Engineer: The target is a type II toxin-antitoxin system RelE/ParE family toxin from Ligilactobacillus agilis.

Target sequence: MKITAQADKDIRNIYEYIAYDLQSPKNASNQLERIEKCIMSLDHLPKRYRFYDREPWKTRGLRIVPIDNYCVFYFVDDDNLTVSIIRVMYSGRDIIAQLSQQNSSLR

Starting nanobody, numbered sequentially rather than by an antibody scheme: QVQLVESGGGLVQAGGSLRLSCAASGITMSGLVLAWYRQDPGKQRALVARIYSLLYKEYDDSVKGRFTISRDNAKNTVHLQMNSLKPEDTAVYYCNAQDEDTGVDYWGQGTQVTVSS

Predicted complex (target, then binder):
């Protein structure tokens, strides 16, 4: 399992927003626990979730799994038997814009 | 009554490894921010590592890549895996648990780590 630098930052930003901007540290902890359980579950049967339907990400093999009001975006690398978590985003964000920022670091 | 009890400290040669453990009683670690601090003689306690959740962790720059903080909420424990130890890592290490809702901190008694060259 690999977590990209941007996905790590996404996770940190989600915690900080809920805990500090919304002043709800317990809710932040609970939300992160559910997101992280979803992420860790991807070590088992990682191809069970659909491809993200938008190009060029669909052709590149980007997968999406919804969890609460968030989406986890990831690749499966069969050659290295690993899962790479690319982004974790609130589902109300402009996903296309956010993924386009990440696109230059994907290979 | 809340208690944090550290274990796993001791004497180790440079390049060696130690695993520190901290067990809580009287409080549930789930939902708390957990940390390890160190104290050098004559100095204030300094943050070594903090864990907010399974994947959200912070490290002092001097330990990145060598130390790993982890938590096991089911066992009510937090750990510090210390690899590639250096004489500079010699200190008393303290377990800390913080309830961010109340602002209350809990501290362990500390465990000595000594790294010989």
């Amino acid at each position: 399992m690999k977590i990209t630098a941007q996905a790590d930052k996404d996770i940190r930003n989600i915690y900080e927003y809920i805990a500090y901007d919304l002043q709800s540290p317990k809710n932040a902890s609970n939300q992160l626990e559910r997101i992280e359980k979803c992420i860790m579950s991807l070590d088992h049967l990682p191809k069970r979730y659909r491809f993200y339907d938008r190009e060029p990400w669909k052709t590149r093999g980007l997968r999406i799994v919804p969890i609460d009001n968030y989406c986890v975006f990831y690749f499966v690398d069969d050659d290295n038997l690993t899962v790479s978590i690319i982004r974790v985003m609130y589902s109300g964000r402009d996903i296309i814009a956010q993924l386009s920022q990440q696109n230059s670091s994907l290979r | 009554q809340v208690q944090l009890v550290e274990s796993g400290g001791g004497l180790v040669q440079a390049g060696g490894s130690l695993r520190l453990s901290c067990a809580a009683s009287g409080i549930t670690m789930s939902g708390l921010v957990l940390a390890w601090y160190r104290q050098d003689p004559g100095k204030q306690r300094a943050l070594v590592a903090r864990i907010y959740s399974l994947l959200y962790k912070e490290y002092d720059d001097s330990v990145k890549g060598r130390f790993t903080i982890s938590r096991d909420n089911a066992k009510n424990t937090v750990h510090l895996q210390m690899n590639s130890l250096k004489p500079e890592d010699t200190a008393v290490y303290y377990c800390n648990a913080q309830d961010e809702d109340t602002g209350v901190d809990y501290w362990g008694q500390g465990t000595q780590v000594t790294v010989s060259s």

Analyst: All structures and changes in binding here are predictions, not measurements.

Engineer: How does the nanobody fare with p.Tyr52Arg + p.Gly103Lys?

Analyst: It ranks higher than the start and becomes the baseline. In CDR2, Tyr52 rests against the target's Tyr15. Arg52 keeps that contact, and its long, polar side chain also hydrogen-bonds to target Tyr20. Position 103, in CDR3, makes no lasting contact as either glycine or lysine. This mutant alone cannot separate the two substitutions.

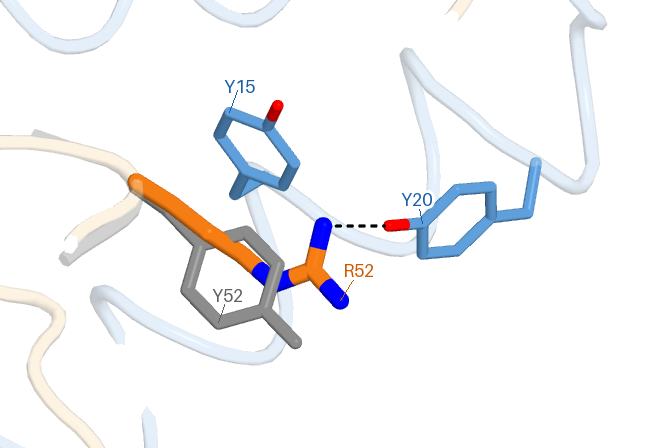
The substitution p.Tyr52Arg beside target Tyr15 and Tyr20, with the old side chain gray, the new one orange and target residues blue. Throughout, dashed lines are the polar contacts of just the one model drawn; some don't hold up in repeat predictions, and the text doesn't count them.

Engineer: What about p.Arg52Tyr, leaving Lys103 in place?

Analyst: That ranks lower, so Arg52 contributes in its own right and stays. Tyrosine still lies against target Tyr15, but the hydrogen bond to Tyr20 goes. The binder also loses Lys57's backbone bond to target Arg12, and the packing of Glu100 and Asp101 against target Tyr20 and Pro25. Arginine may therefore steady the surrounding interface too.

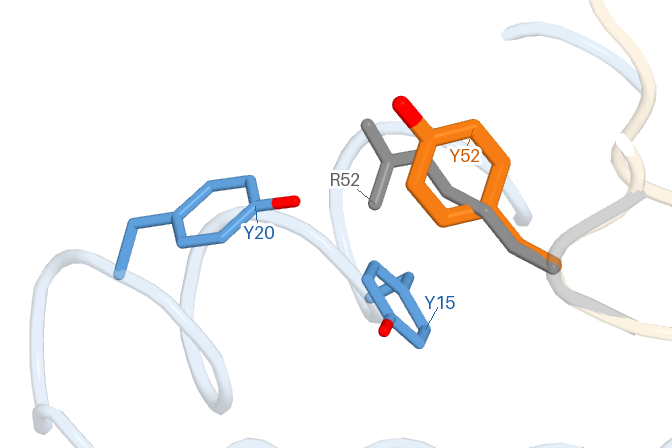
The reversal p.Arg52Tyr, with target Tyr15 and Tyr20.

Engineer: Further along CDR2, what does p.Tyr56Trp do?

Analyst: Predicted binding is far weaker. Tyr56 sits against target Arg12, Tyr15 and Glu16, and hydrogen-bonds to that glutamate. The tryptophan mutant cannot be placed reliably on the target. Its larger ring, which lacks the hydroxyl, plausibly suits neither the space nor the bond.

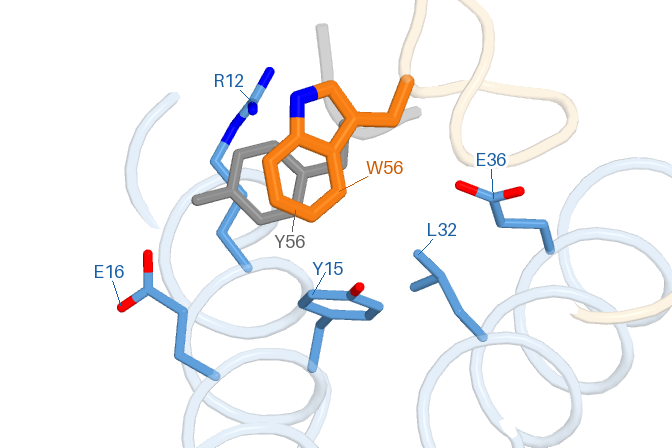
A view of p.Tyr56Trp among target Arg12, Tyr15, Glu16, Leu32 and Glu36.

Engineer: And p.Leu54Trp, in the same loop?

Analyst: It is expected to hurt. Like leucine, tryptophan contacts target Glu36 and Met40 and keeps the backbone hydrogen bond to Glu36. However, the binder's neighbouring Leu55 loses touch with target Ile39, suggesting that the extra bulk disturbs the fit next door.

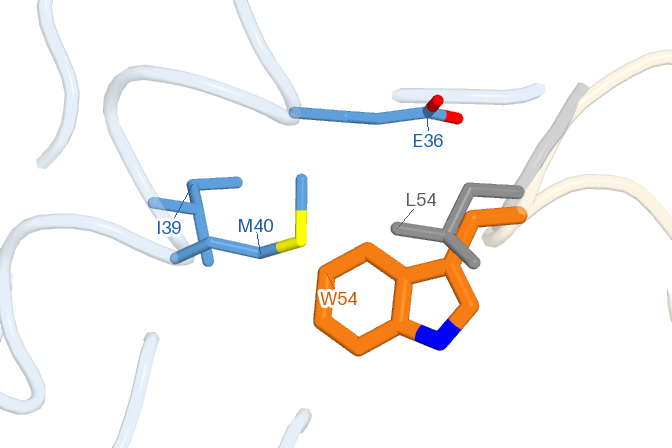
The site of p.Leu54Trp, with target Glu36, Ile39 and Met40.

Engineer: What happens at that neighbour with p.Leu55Gln?

Analyst: The mutant ranks far worse. Leu55 nestles against target Ile11, Glu36 and Ile39, whereas glutamine retains only the packing and backbone bond with Glu36. A polar amide is probably a poor partner for two hydrophobic isoleucines. Binder Leu54 also trades target Met40 for Glu33, while binder Ser30 and Arg52 gain hydrogen bonds to target Asn30 and Ser29. Those gains do not compensate.

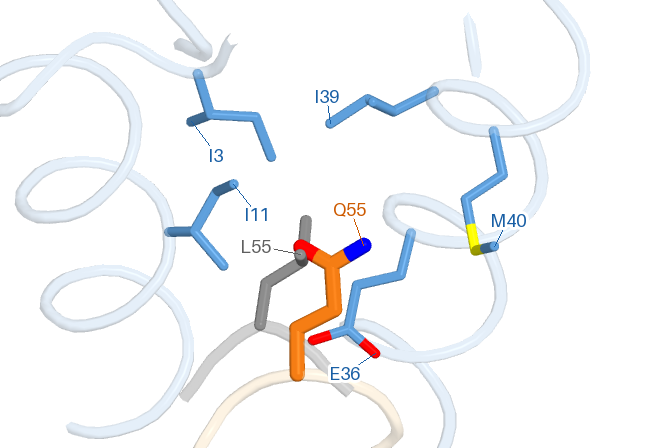
Target Ile11, Glu36, Ile39 and Met40 around p.Leu55Gln.

Engineer: How does an isomer compare, p.Leu54Ile?

Analyst: It ranks lower. The backbone bond to target Glu36 survives, but position 54 stops packing against Glu36 and Met40. Binder Leu55 picks up target Met40 and binder Tyr56 reaches target Leu32, without making up the difference. Isoleucine branches closer to the backbone, so shape seems to matter as well as hydrophobicity.

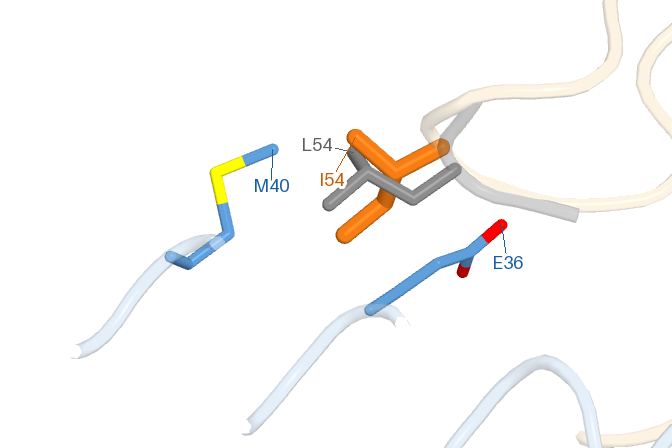
A close-up of p.Leu54Ile with target Glu36 and Met40.

Engineer: And p.Leu54Asn?

Analyst: Predicted binding is much weaker, and no dependable bound arrangement emerges. Asparagine roughly resembles leucine in shape but is polar, so it likely cannot replace leucine's hydrophobic contact with target Met40.

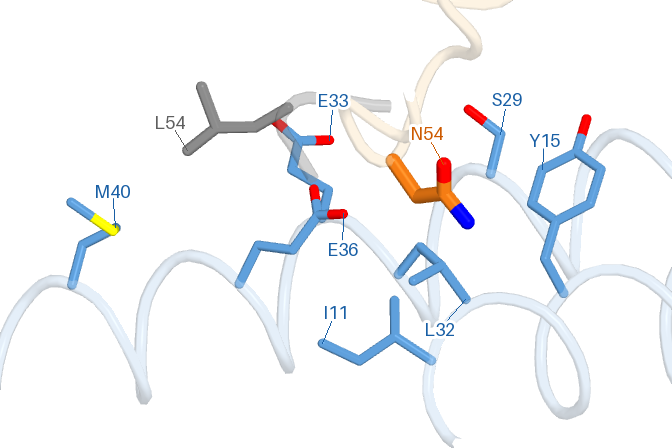
The p.Leu54Asn mutant laid onto the baseline pose, near target Leu32, Glu33, Glu36 and Met40.

Engineer: What comes of p.Leu54Glu + p.Asp101Ser, spanning CDR2 and CDR3?

Analyst: The pair ranks far lower, with the binder's placement uncertain. In the baseline, Leu54 touches target Glu36 and Met40, and Asp101 touches target Pro25 and Lys26. The new glutamate might repel Glu36, and serine removes a negative charge near Lys26, but neither substitution can be singled out.

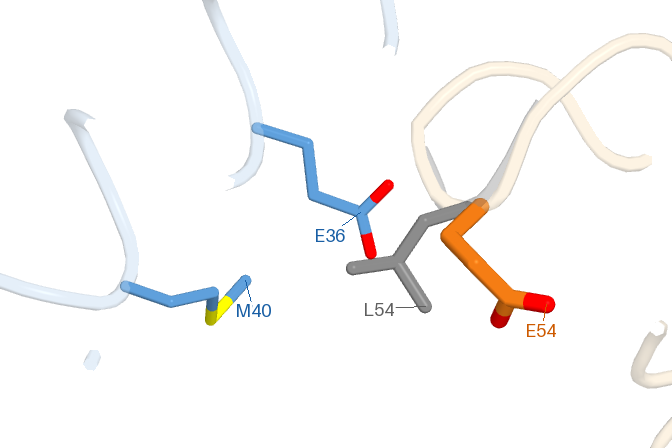
The p.Leu54Glu substitution beside target Glu36 and Met40.

Engineer: What does p.Glu58Asp do in CDR2?

Analyst: It is expected to help, and it joins the baseline. Glu58 only grazes target Arg12, while Asp58 forms a salt bridge with it. The charge is unchanged, so the shorter side chain presumably holds its carboxylate in a better position to meet the arginine.

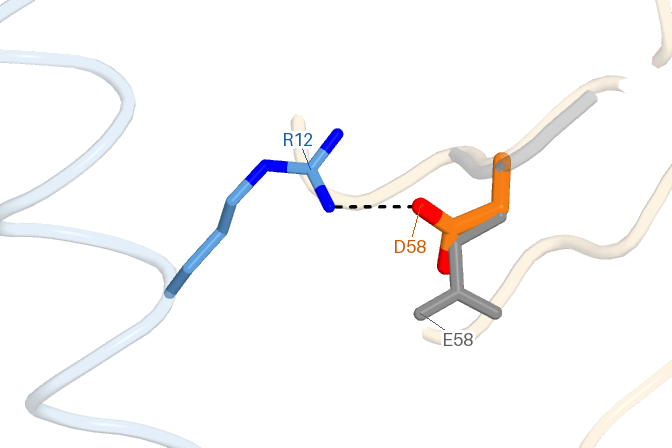
Target Arg12 and the substitution p.Glu58Asp.

Engineer: Over in CDR3, how about p.Asp101Pro?

Analyst: That ranks far worse. Asp101 lies against target Pro25 and Lys26, but the mutant gives no trustworthy complex for comparison. Proline removes the charge and restricts the backbone, and either could upset this loop.

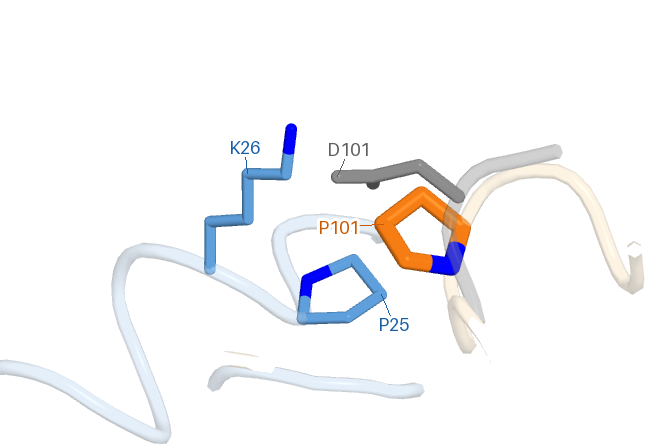
The p.Asp101Pro mutant overlaid on the baseline pose, with target Pro25 and Lys26.

Engineer: And p.Gly31Ala, in CDR1?

Analyst: The ranking is essentially unchanged, so the baseline keeps glycine. Gly31 just brushes target Ser29, and alanine makes only glancing contact with Lys26 and Ser29. A methyl group apparently adds too little to matter.

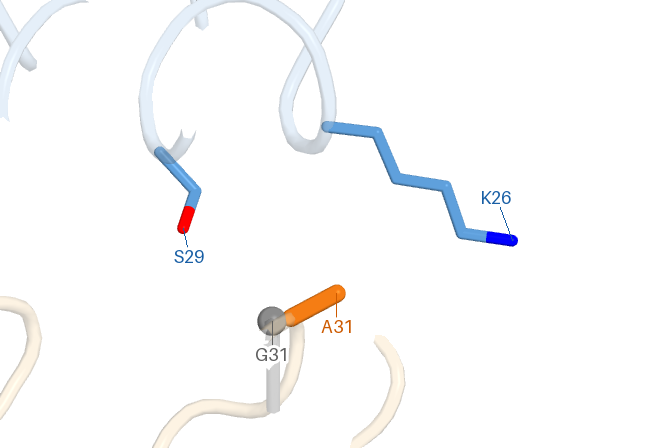
A view of p.Gly31Ala with target Lys26 and Ser29.

Engineer: What about p.Gly31His?

Analyst: Predicted binding is stronger, and His31 is carried forward. Where glycine hardly reaches the target, histidine rests against its Lys26 and Ser29 and hydrogen-bonds to Ser29. The ring seems to supply both the reach and the polar atoms that glycine and alanine lack.

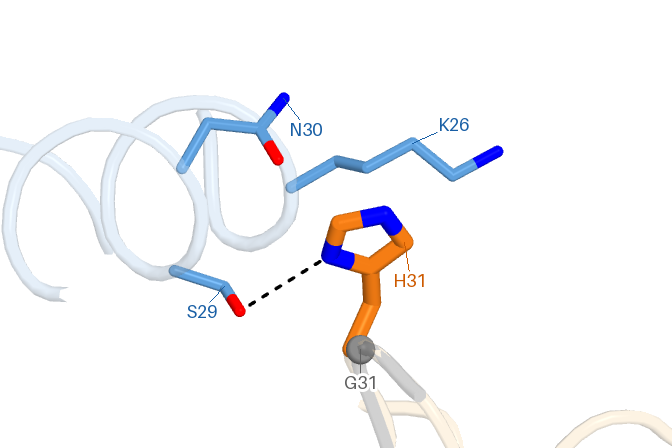
Target Lys26, Ser29 and Asn30 around p.Gly31His.

Engineer: Back in CDR2, how does p.Tyr56Ile + p.Lys57Gln rank?

Analyst: Far lower. Ile56 retains contact with target Arg12 and Tyr15 and adds Ile11 and Leu32, but loses the hydrogen bond to Glu16. Gln57 preserves lysine's backbone bond to target Arg12. Elsewhere, binder His31 loses its packing against target Lys26 and its bond to Ser29, and binder Ser53 parts from target Leu32. Losing tyrosine's hydroxyl would fit the tryptophan result too, though these two substitutions are not separated.

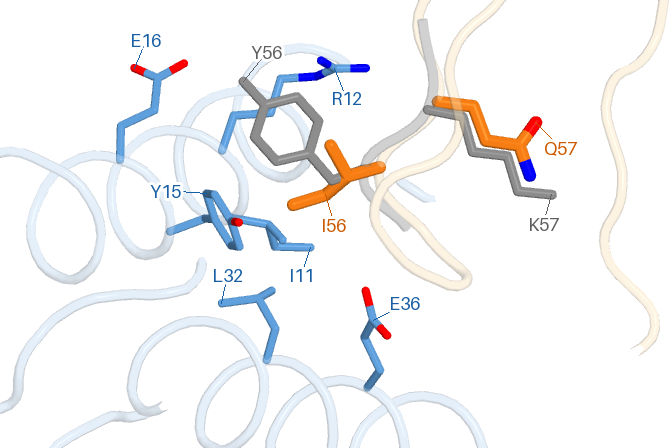
The pair p.Tyr56Ile + p.Lys57Gln among target Ile11, Arg12, Tyr15, Glu16 and Leu32.

Engineer: What is the effect of p.Ser53Tyr, also in CDR2?

Analyst: It is expected to hurt badly. The small Ser53 fits against target Leu32 and hydrogen-bonds to Glu36. With tyrosine, the binder finds no convincing position, perhaps because the ring lacks room and carries its hydroxyl too far out to make serine's bond.

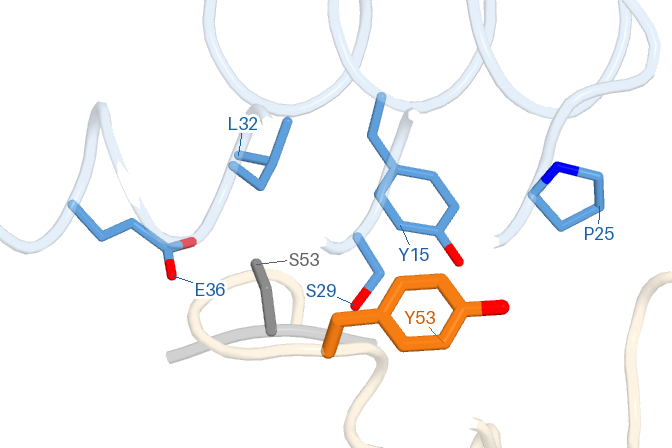
The p.Ser53Tyr mutant superimposed on the baseline pose, with target Tyr15, Ser29, Leu32 and Glu36.

Engineer: And p.Leu54Val?

Analyst: Valine ranks worse. Like isoleucine, it keeps the backbone bond to target Glu36 but gives up the packing against Glu36 and Met40. This shorter, early-branching side chain probably cannot reach where leucine does.

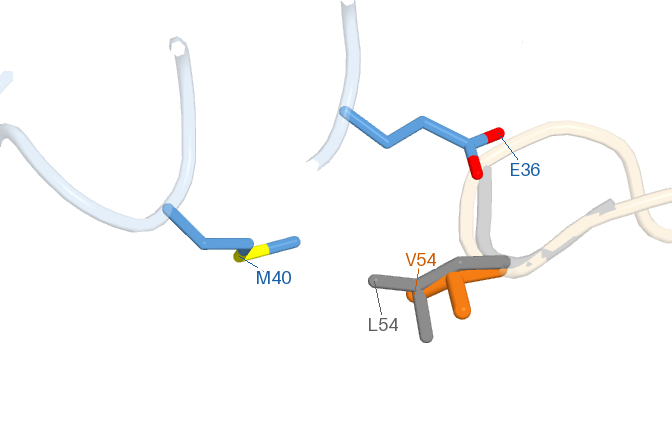
The substitution p.Leu54Val next to target Glu36 and Met40.

Engineer: How does p.Ser53Met + p.Tyr56Trp turn out?

Analyst: Predicted binding is far weaker, and the complex is too uncertain to read contacts from. Both substitutions add bulk and remove hydroxyls, at positions that hydrogen-bond to target Glu36 and Glu16 in the baseline. Trp56 already ranks far lower without methionine, so methionine's share is unknown.

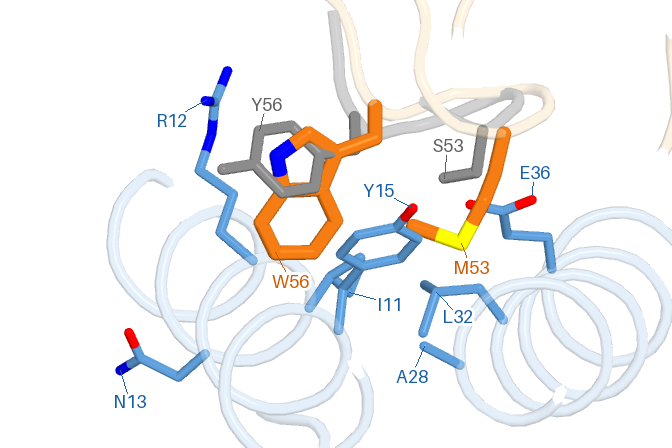
The p.Ser53Met + p.Tyr56Trp mutant laid onto the baseline pose, with target Arg12, Tyr15, Leu32 and Glu36.

Engineer: Which design is best overall?

Analyst: The one carrying p.Gly31His + p.Tyr52Arg + p.Glu58Asp + p.Gly103Lys. It ranks far higher than the start, and its interface is predicted with confidence.

Its sequence: QVQLVESGGGLVQAGGSLRLSCAASGITMSHLVLAWYRQDPGKQRALVARIRSLLYKDYDDSVKGRFTISRDNAKNTVHLQMNSLKPEDTAVYYCNAQDEDTKVDYWGQGTQVTVSS

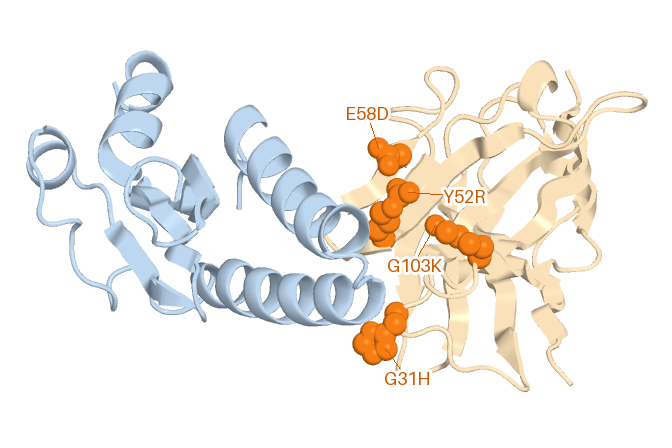
The whole final complex, with the target pale blue, the binder pale orange and side chains that differ from the start as orange spheres.

Engineer: So what does this target want from a binder?

Analyst: The predictions favor a close fit between CDR2 and the target's helical surface. That means leucines at binder positions 54 and 55, covering target Met40, Ile11 and Ile39, with their backbone and a small Ser53 bonding to target Glu36. Binder Tyr56 supplies a ring against target Arg12 and Tyr15 and a hydrogen bond to Glu16.

Around that core, they favor polar side chains with suitable reach: binder Arg52 for target Tyr20, Asp58 for target Arg12, and His31 for target Lys26 and Ser29. In CDR3, Asp101 rests on target Pro25, and Glu100, which is never varied, bonds to target Tyr15 and Tyr20. Lys103 has no demonstrated role.

They disfavor polar replacements for either leucine, bulky or early-branching residues at 54, a large ring at 53, tryptophan at 56 and proline at 101. The predicted gains come from preserving the core and adding well-placed polar contacts around it.